# Designing an antibody Fv against a FeoA-like domain

The target is the ferrous iron transporter FeoA-like domain-containing protein from Lactobacillales.

Target sequence: MKLLELKLKEEAVIKKVAHPDEQMNQRLLDLGFYAGGRVKMVLISPKKDPKAYEVRGTVIAIRNDDAKYIEVEVEE

Starting Fv, numbered sequentially along each chain: VH: QVQLVQSGAEVKKPGASVKVSCKASGYTSTGDYMNWVRQAPGQGLEWMGEISLSSGNTYYDEKFQGRVTMTRDTSISTAYMELSRLRSDDTAVYYCARSGFIVNSPRDYWGQGTTVTVSS VL: DIQMTQSPSFLSASVGDRVTITCRASQSISNYLAWYQQKPEKAPKRLIYKASTLQSGVPSRFSGSGSGTEFTLTISSLQPEDFATYYCQQVFSYPWTFGQGTKLEIK

Here is the predicted structure of the unmutated complex.
């Protein structure tokens, strides 16, 4: 499932990060968005864009236009 | 540091279009967003929309939907805002403002502004 | 859309004064609020983001506080260069709306 589809407070493991812009893909990796990394949905704006995610103890807000390239799997 | 240099002042008649450019120099990030903000004489700041400099995807304020077009040319580090079917209440200073990939983050750079005057 | 309402719209003060400008959001915006300073015929300059985090190079006499719907910008001791118009802006939800502005003039 896509990262931006997580419900509020839902946690997941990142499976794939494939942003088409190489520089932005590297920025995502540096922030903690990488395969095997953990992530949590912490803020959903009224129009559902942007959203905020907790990754590596930091809250990062990104637009859906960028978040759509991140795939996750919900933990049991 | 990033510097944003905008195109010069424009005088237009009602019904015409205007295209304002915003060229970036210095350190830039392809993941940045270019915002366009205008200010009518004696009035406050009005956000018009933004464009992803990486994807070219846009979000326009509903007020300008159908009249505004934002584009960018990554090869010359330049963003554009075009406003069509101009009317006298479009007279304003138009600013470009560059913000970061991460919303609510420290990147904040503004152009010097471009005065657009619409008069009959 | 999220409406941002500033008060006061106009403020007259003297050098050395402590001033407070408030900004109210029509719904909660968490800490997704910025404060801008604009001098006549100049582009705005962001002073504060995340409601309370100072931009690099901004003097420490500026501070921001609040979360949710109510926010304040405080200038602890006004300097001659602080007479300007101040705007809040929310970056919680599209579109990124500004407040109407607060003009701070020298008494």
């Amino acid at each position: 499932m896509k990262l931006l589809e997580l419900k509020l407070k839902e946690e997941a493991v990142i499976k794939k990060v494939a942003h088409p812009d190489e520089q932005m893909n590297q920025r995502l990796l540096d922030l903690g968005f990488y395969a095997g990394g953990r992530v949590k949905m912490v803020l959903i704006s009224p129009k559902k864009d942007p959203k905020a995610y907790e990754v590596r103890g930091t809250v990062i807000a990104i637009r859906n236009d960028d978040a759509k390239y991140i795939e996750v799997e919900v933990e049991e | 540091q990033v510097q944003l240099v905008q195109s010069g002042a424009e005088v237009k008649k009602p019904g015409a279009s205007v295209k304002v450019s915003c060229k970036a120099s210095g350190y830039t990030s392809t993941g940045d967003y270019m915002n366009w903000v205008r200010q009518a004489p004696g009035q406050g700041l009005e956000w018009m929309g933004e464009i992803s400099l990486s994807s070219g995807n846009t979000y326009y304020d509903e007020k300008f939907q159908g009249r505004v077009t934002m584009t960018r040319d990554t090869s010359i580090s330049t963003a554009y805002m075009e406003l069509s079917r101009l009317r006298s209440d479009d007279t304003a200073v138009y600013y470009c403002a560059r913000s970061g990939f991460i919303v609510n983050s420290p990147r904040d750079y503004w152009g010097q502004g471009t005065t657009v005057t619409v008069s009959s | 859309d999220i409406q941002m309402t500033q008060s006061p719209s106009f403020l007259s003060a003297s050098v050395g004064d402590r001033v407070t400008i408030t900004c109210r959001a029509s719904q909660s915006i968490s800490n997704y609020l910025a404060w801008y300073q604009q001098k006549p015929e100049k582009a705005p300059k962001r002073l504060i983001y995340k409601a309370s985090t100072l931009q690099s190079g901004v003097p420490s006499r500026f501070s921001g506080s609040g979360s949710g719907t109510e926010f304040t910008l405080t200038i602890s001791s006004l300097q001659p260069e602080d007479f300007a118009t101040y705007y809040c802006q929310q970056v919680f939800s599209y579109p990124w709306t500004f407040g109407q502005g607060t003009k701070l003039e020298i008494k």

All structures and binding effects described here are computed, and none has been measured.

## VH and VL around target I60 to D66

Mutant 1, VH Y33E/I102L with VL Y32S, is predicted to be strongly affinity-reducing. In the starting design, our current lead, VH Y33 rests against target R63 and hydrogen-bonds to D66, VH I102 contacts target L31 and I60, and VL Y32 covers target L43 and A61. The mutant has no reliable pose. Lost aromatic packing and an acid near target D66 are plausible causes.

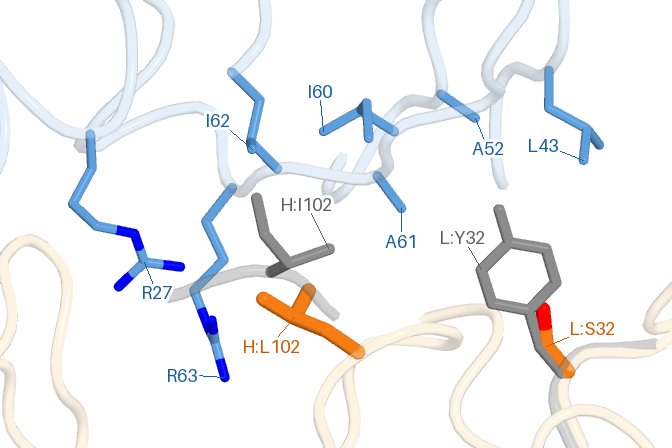
VH I102L and VL Y32S overlaid on the lead's pose near target L43, I60 and A61, with old side chains gray, new ones orange and target residues blue. Dashes in these pictures mark polar contacts in a single prediction; the text goes by what most predictions agree on, which may be fewer bonds.

Introduced into the current lead, VH E50Q severely impairs modelled binding. This CDR-H2 glutamate forms a salt bridge with target R63. Glutamine is similar in size and still hydrogen-bonds to the arginine, so the negative charge appears to be what matters.

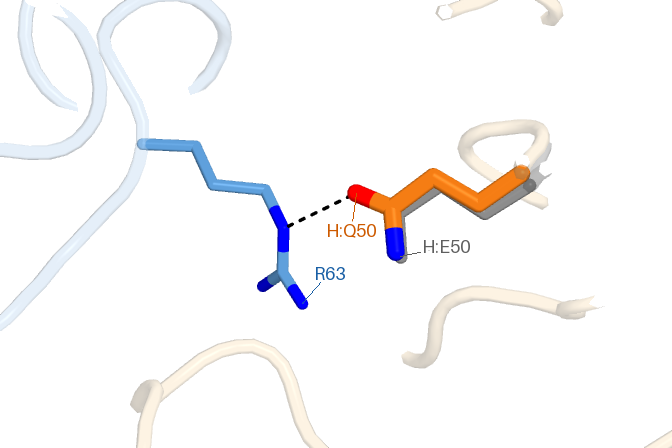
VH E50Q beside target R63.

VH S52K is predicted to weaken binding. Serine only grazes target D65, whereas lysine forms salt bridges with D65 and D66 and a hydrogen bond to H19. However, VH S55 loses its hydrogen bond to target D65. The new pairings may not repay the cost of disturbing that neighbour and confining a flexible lysine.

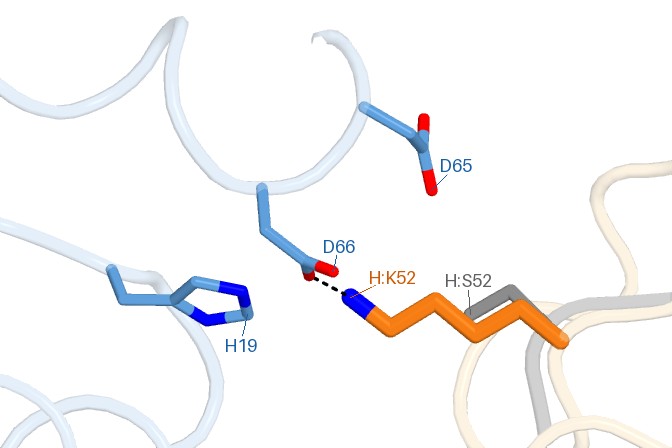
VH S52K with target H19, D65 and D66.

It would seem that VH Y33W/F101L/V103W leaves predicted affinity much lower. VH W33 retains the tyrosine's partners, but CDR-H3 loses much of its hold. VH F101 lies against target M24, L28, I62 and D66, while leucine keeps only M24. VH V103 contacts target P50, A61 and R63, while tryptophan keeps only A61. Both positions lose their backbone hydrogen bonds and the pose shifts, suggesting a poor fit.

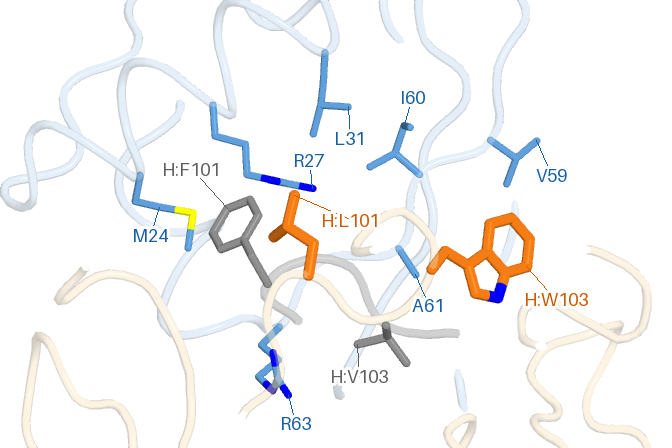
VH F101L/V103W near target M24, A61 and R63.

## CDR-L3 at the target's P46 loop, and CDR-H1

VL S93R is computed to be sharply affinity-reducing. The small serine sits against target P46, and the arginine mutant cannot be placed with confidence. A long, positive side chain may be awkward so close to target K47.

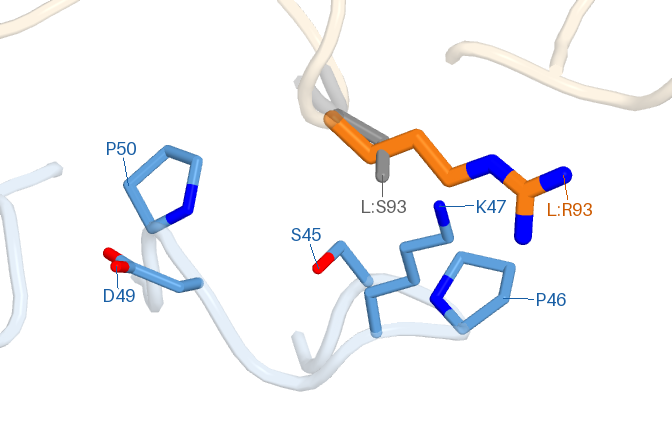
VL S93R beside target S45, P46 and K47.

In the current lead, the VH Y33N swap greatly impairs predicted binding. Asparagine still touches target R63 but loses the hydrogen bond to D66. Tyrosine's length probably lets it serve both residues at once.

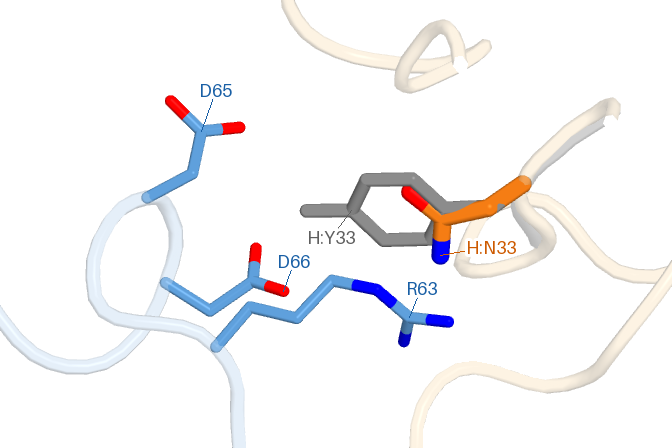
VH Y33N with target R63, D65 and D66.

VL S93H is predicted to weaken binding substantially. Histidine extends serine's contact with target P46 to S45 and K47, but neighbouring VL Y94 comes away from target P50. Extra contact at one position can apparently cost fit next door.

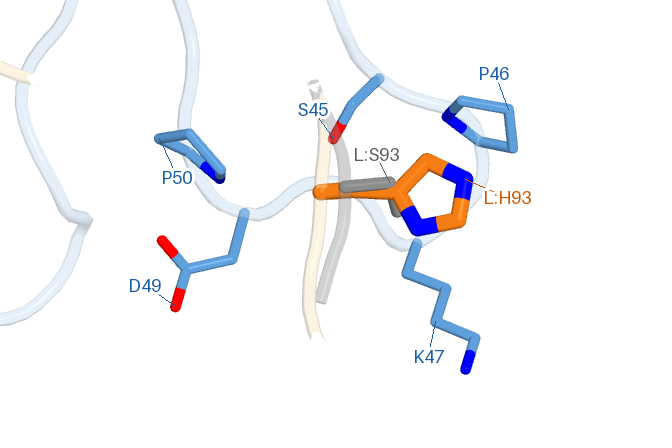
VL S93H along the target loop from S45 to P50.

VL F92M seems to leave predicted affinity about where it was. Methionine meets target L43, S45 and P46 just as phenylalanine does, suggesting that an aromatic ring is optional here. The swap is not kept.

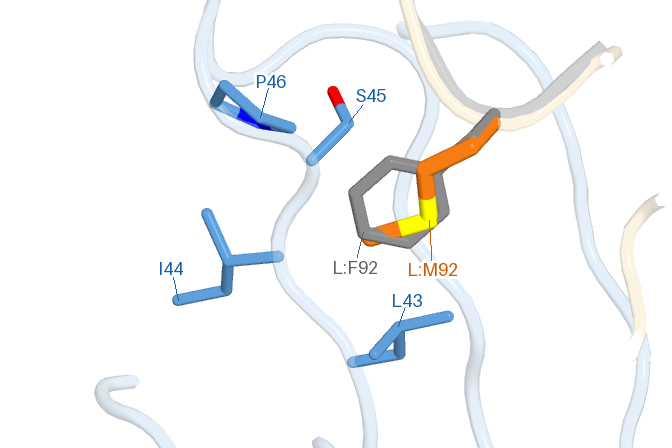
VL F92M against target L43, S45 and P46.

The prediction for VL S93K is strongly affinity-reducing. No dependable pose shows what replaces serine's contact with target P46. Arginine, histidine and lysine all fare badly here, and since histidine is often neutral, size is a likelier shared cause than charge.

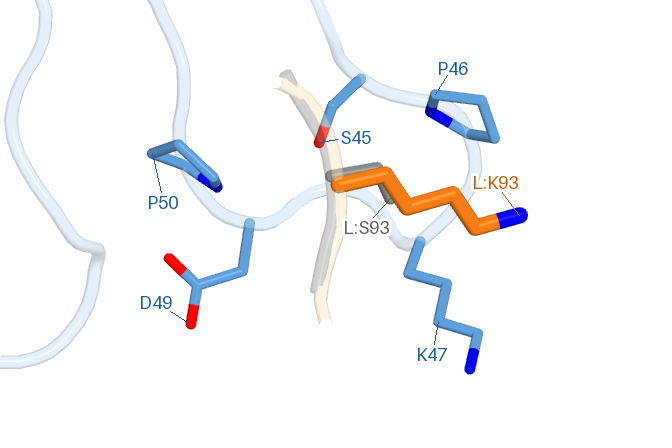
VL S93K overlaid on the lead's pose near target P46 and K47.

## CDR-H3 and CDR-L3 along the target's strands

Swapped in together, VH V103I and VL F92H/S93V boost modelled binding, and this mutant becomes the current lead. VH I103 preserves valine's packing and its backbone hydrogen bond with target A61. VL H92 keeps phenylalanine's partners, and VL V93 reaches target K47 as well as P46. Elsewhere, VH G100 loses its backbone hydrogen bond to target R63, and VH R107 comes near the like-charged target R27. Slightly fuller packing may outweigh those costs, but no single swap can be credited.

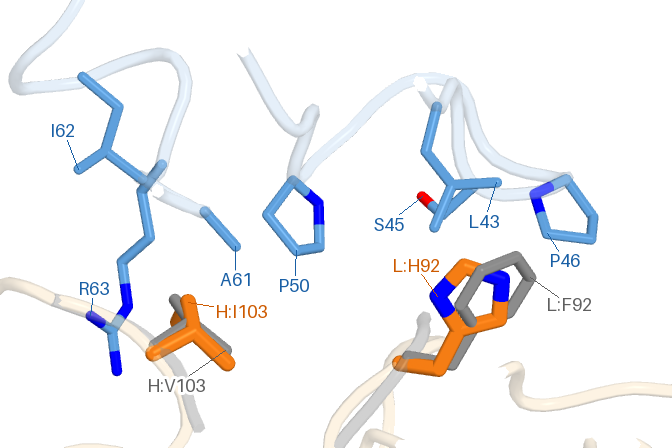
VH V103I and VL F92H with target L43, P46, P50 and A61.

VH I103F is predicted to weaken binding drastically. Isoleucine fits against target P50, A61 and R63 while its backbone pairs with the target strand. Phenylalanine yields no trustworthy pose. As the earlier tryptophan also suggests, this site probably lacks room for a ring.

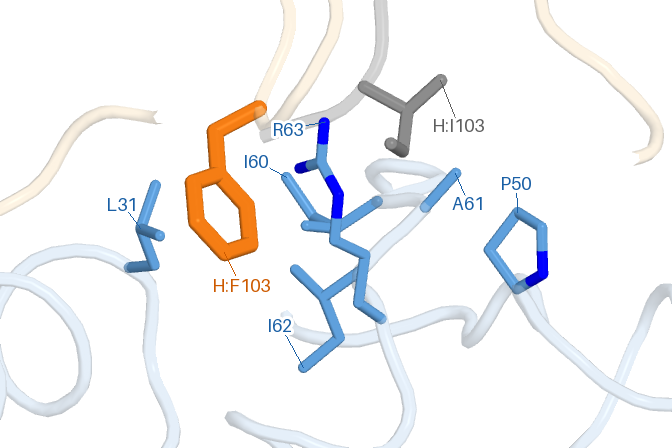
VH I103F overlaid on the lead's pose near target P50, A61 and R63.

## The loops facing target D21, D65 and K47

VH T30S/Y33G with VL S30M appears to leave computed affinity far lower. In the current lead, VH T30 hydrogen-bonds to target D21 and Q23, while VL S30 only brushes target L43. The mutant's pose is uncertain. Removing the VH Y33 side chain from target R63 and D66 is a reasonable suspect, given the result for VH Y33N.

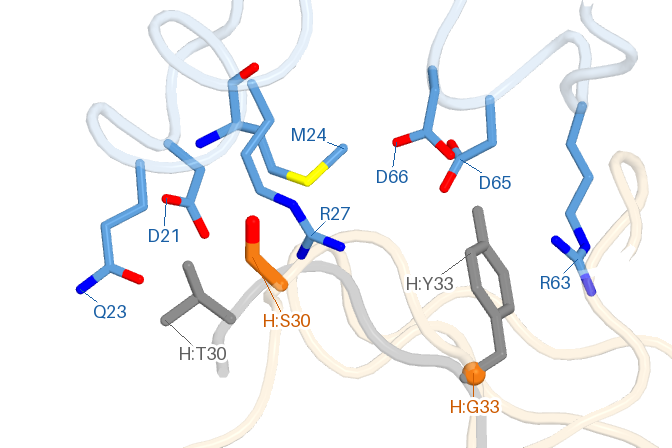
VH T30S/Y33G overlaid on the lead's pose near target D21, Q23, R63 and D66.

VH E50Y/S55Y with VL W96L is modelled as heavily affinity-reducing. These swaps replace the salt-bridge partner of target R63, a small hydrogen-bonding partner of D65 and the ring against P50. No clear pose emerges. Judging from VH E50Q, losing the charge could be enough by itself.

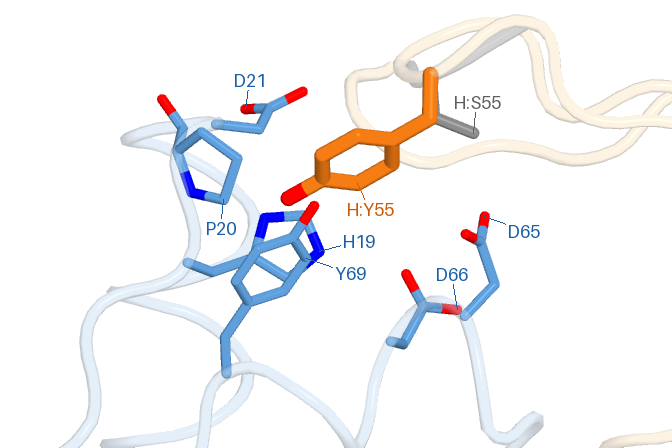
VH S55Y overlaid on the lead's pose near target H19, D65 and D66.

Placed in the current lead, VH S55H/F101M with VL Y94M badly impairs expected binding. VH S55 normally bonds to target D65, and VH F101 nestles among target M24, R27, L28, L31 and I62. VL Y94 lies on target D49 and P50 and hydrogen-bonds to K47 and R63. Methionines may substitute poorly for these rings, though without a reliable pose the cause stays open.

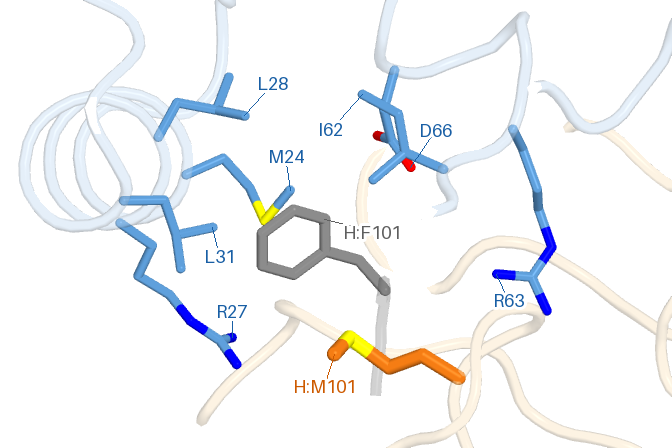
VH F101M overlaid on the lead's pose among target M24, L28, L31 and I62.

VH D32L/Y59F with VL Y94R is predicted to weaken binding greatly. VH D32 and Y59 make only glancing contact with target R27 and K47, respectively, so suspicion falls on the well-connected VL Y94. Arginine there could repel target K47 and R63, but the mutant's placement is too uncertain to tell.

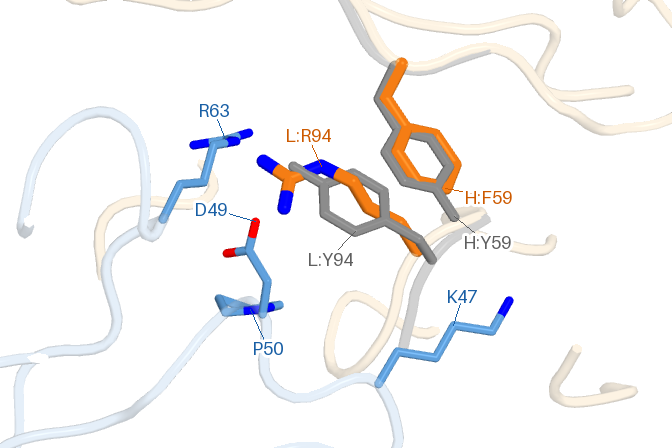
VL Y94R and VH Y59F overlaid on the lead's pose near target K47, D49, P50 and R63.

## CDR-H3 between target R63 and R27

It would seem that VH G100L/I103V with VL V93S leaves modelled affinity much lower, with no convincing pose. The swaps at VH 103 and VL 93 restore the starting residues facing target A61 and P46. The newcomer is leucine at VH 100, where glycine scarcely reaches target R63. A greasy side chain may suit these charged surroundings poorly, although its effect is not isolated.

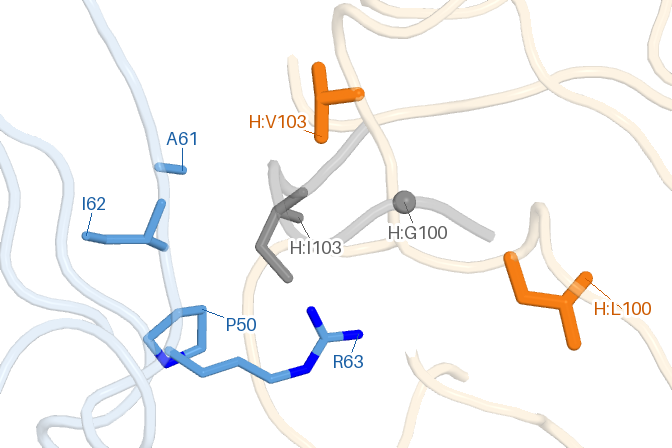
VH G100L/I103V overlaid on the lead's pose near target P50, A61 and R63.

VH G100D is predicted to be affinity-enhancing and is carried forward. In place of glycine's marginal contact with target R63, aspartate forms a salt bridge with target R27, and neighbouring VH F101 regains contact with target D66. The acid probably helps by giving that arginine a partner, and may also offset the nearby positive charge of VH R107.

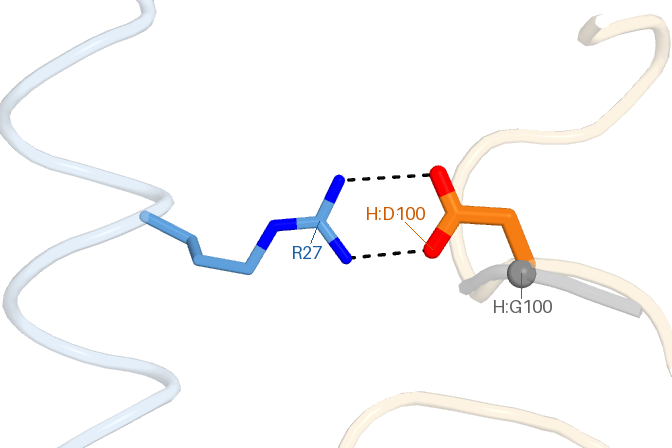
VH G100D beside target R27.

## The whole interface

The best design carries VH G100D/V103I and VL F92H/S93V. Its interface is confidently modelled, and its predicted binding is far better than that of the starting Fv.

Final sequence: VH: QVQLVQSGAEVKKPGASVKVSCKASGYTSTGDYMNWVRQAPGQGLEWMGEISLSSGNTYYDEKFQGRVTMTRDTSISTAYMELSRLRSDDTAVYYCARSDFIINSPRDYWGQGTTVTVSS VL: DIQMTQSPSFLSASVGDRVTITCRASQSISNYLAWYQQKPEKAPKRLIYKASTLQSGVPSRFSGSGSGTEFTLTISSLQPEDFATYYCQQVHVYPWTFGQGTKLEIK

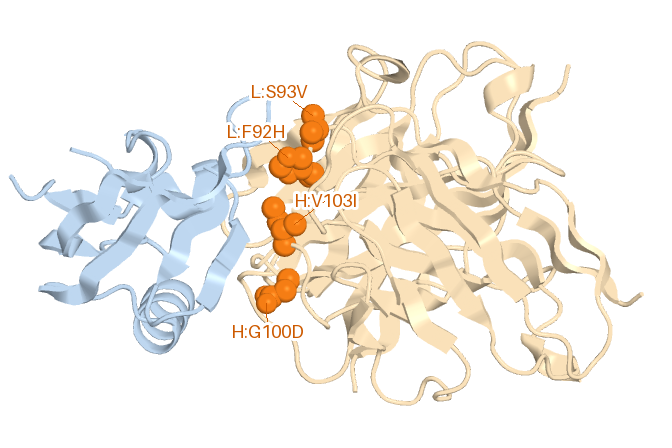
The final complex, with the target pale blue, the binder pale orange and side chains that differ from the start as orange spheres.

The predictions favor acids facing the target's arginines: VH E50 for R63 and VH D100 for R27. They also favor keeping the tyrosines at VH 33 and VL 94, which combine packing with hydrogen bonds around target R63, though only VH Y33 is tested alone. Small polar residues at VH 30, 55 and 57 supply hydrogen bonds to target D21, Q23 and D65.

The preferred hydrophobic centre is VH F101, I102 and I103, with a ring against the target helix and branched aliphatic side chains along the strand. At the target's P46 loop, VL 92 accepts some variety, while VL 93 does best with something compact, such as valine or serine.

The models argue against neutralizing VH 50, shortening VH 33, putting lysine at VH 52, or placing large side chains at VH 103 or VL 93. On this target, added contacts alone do not ensure better predicted binding, particularly when a neighbour loses its own.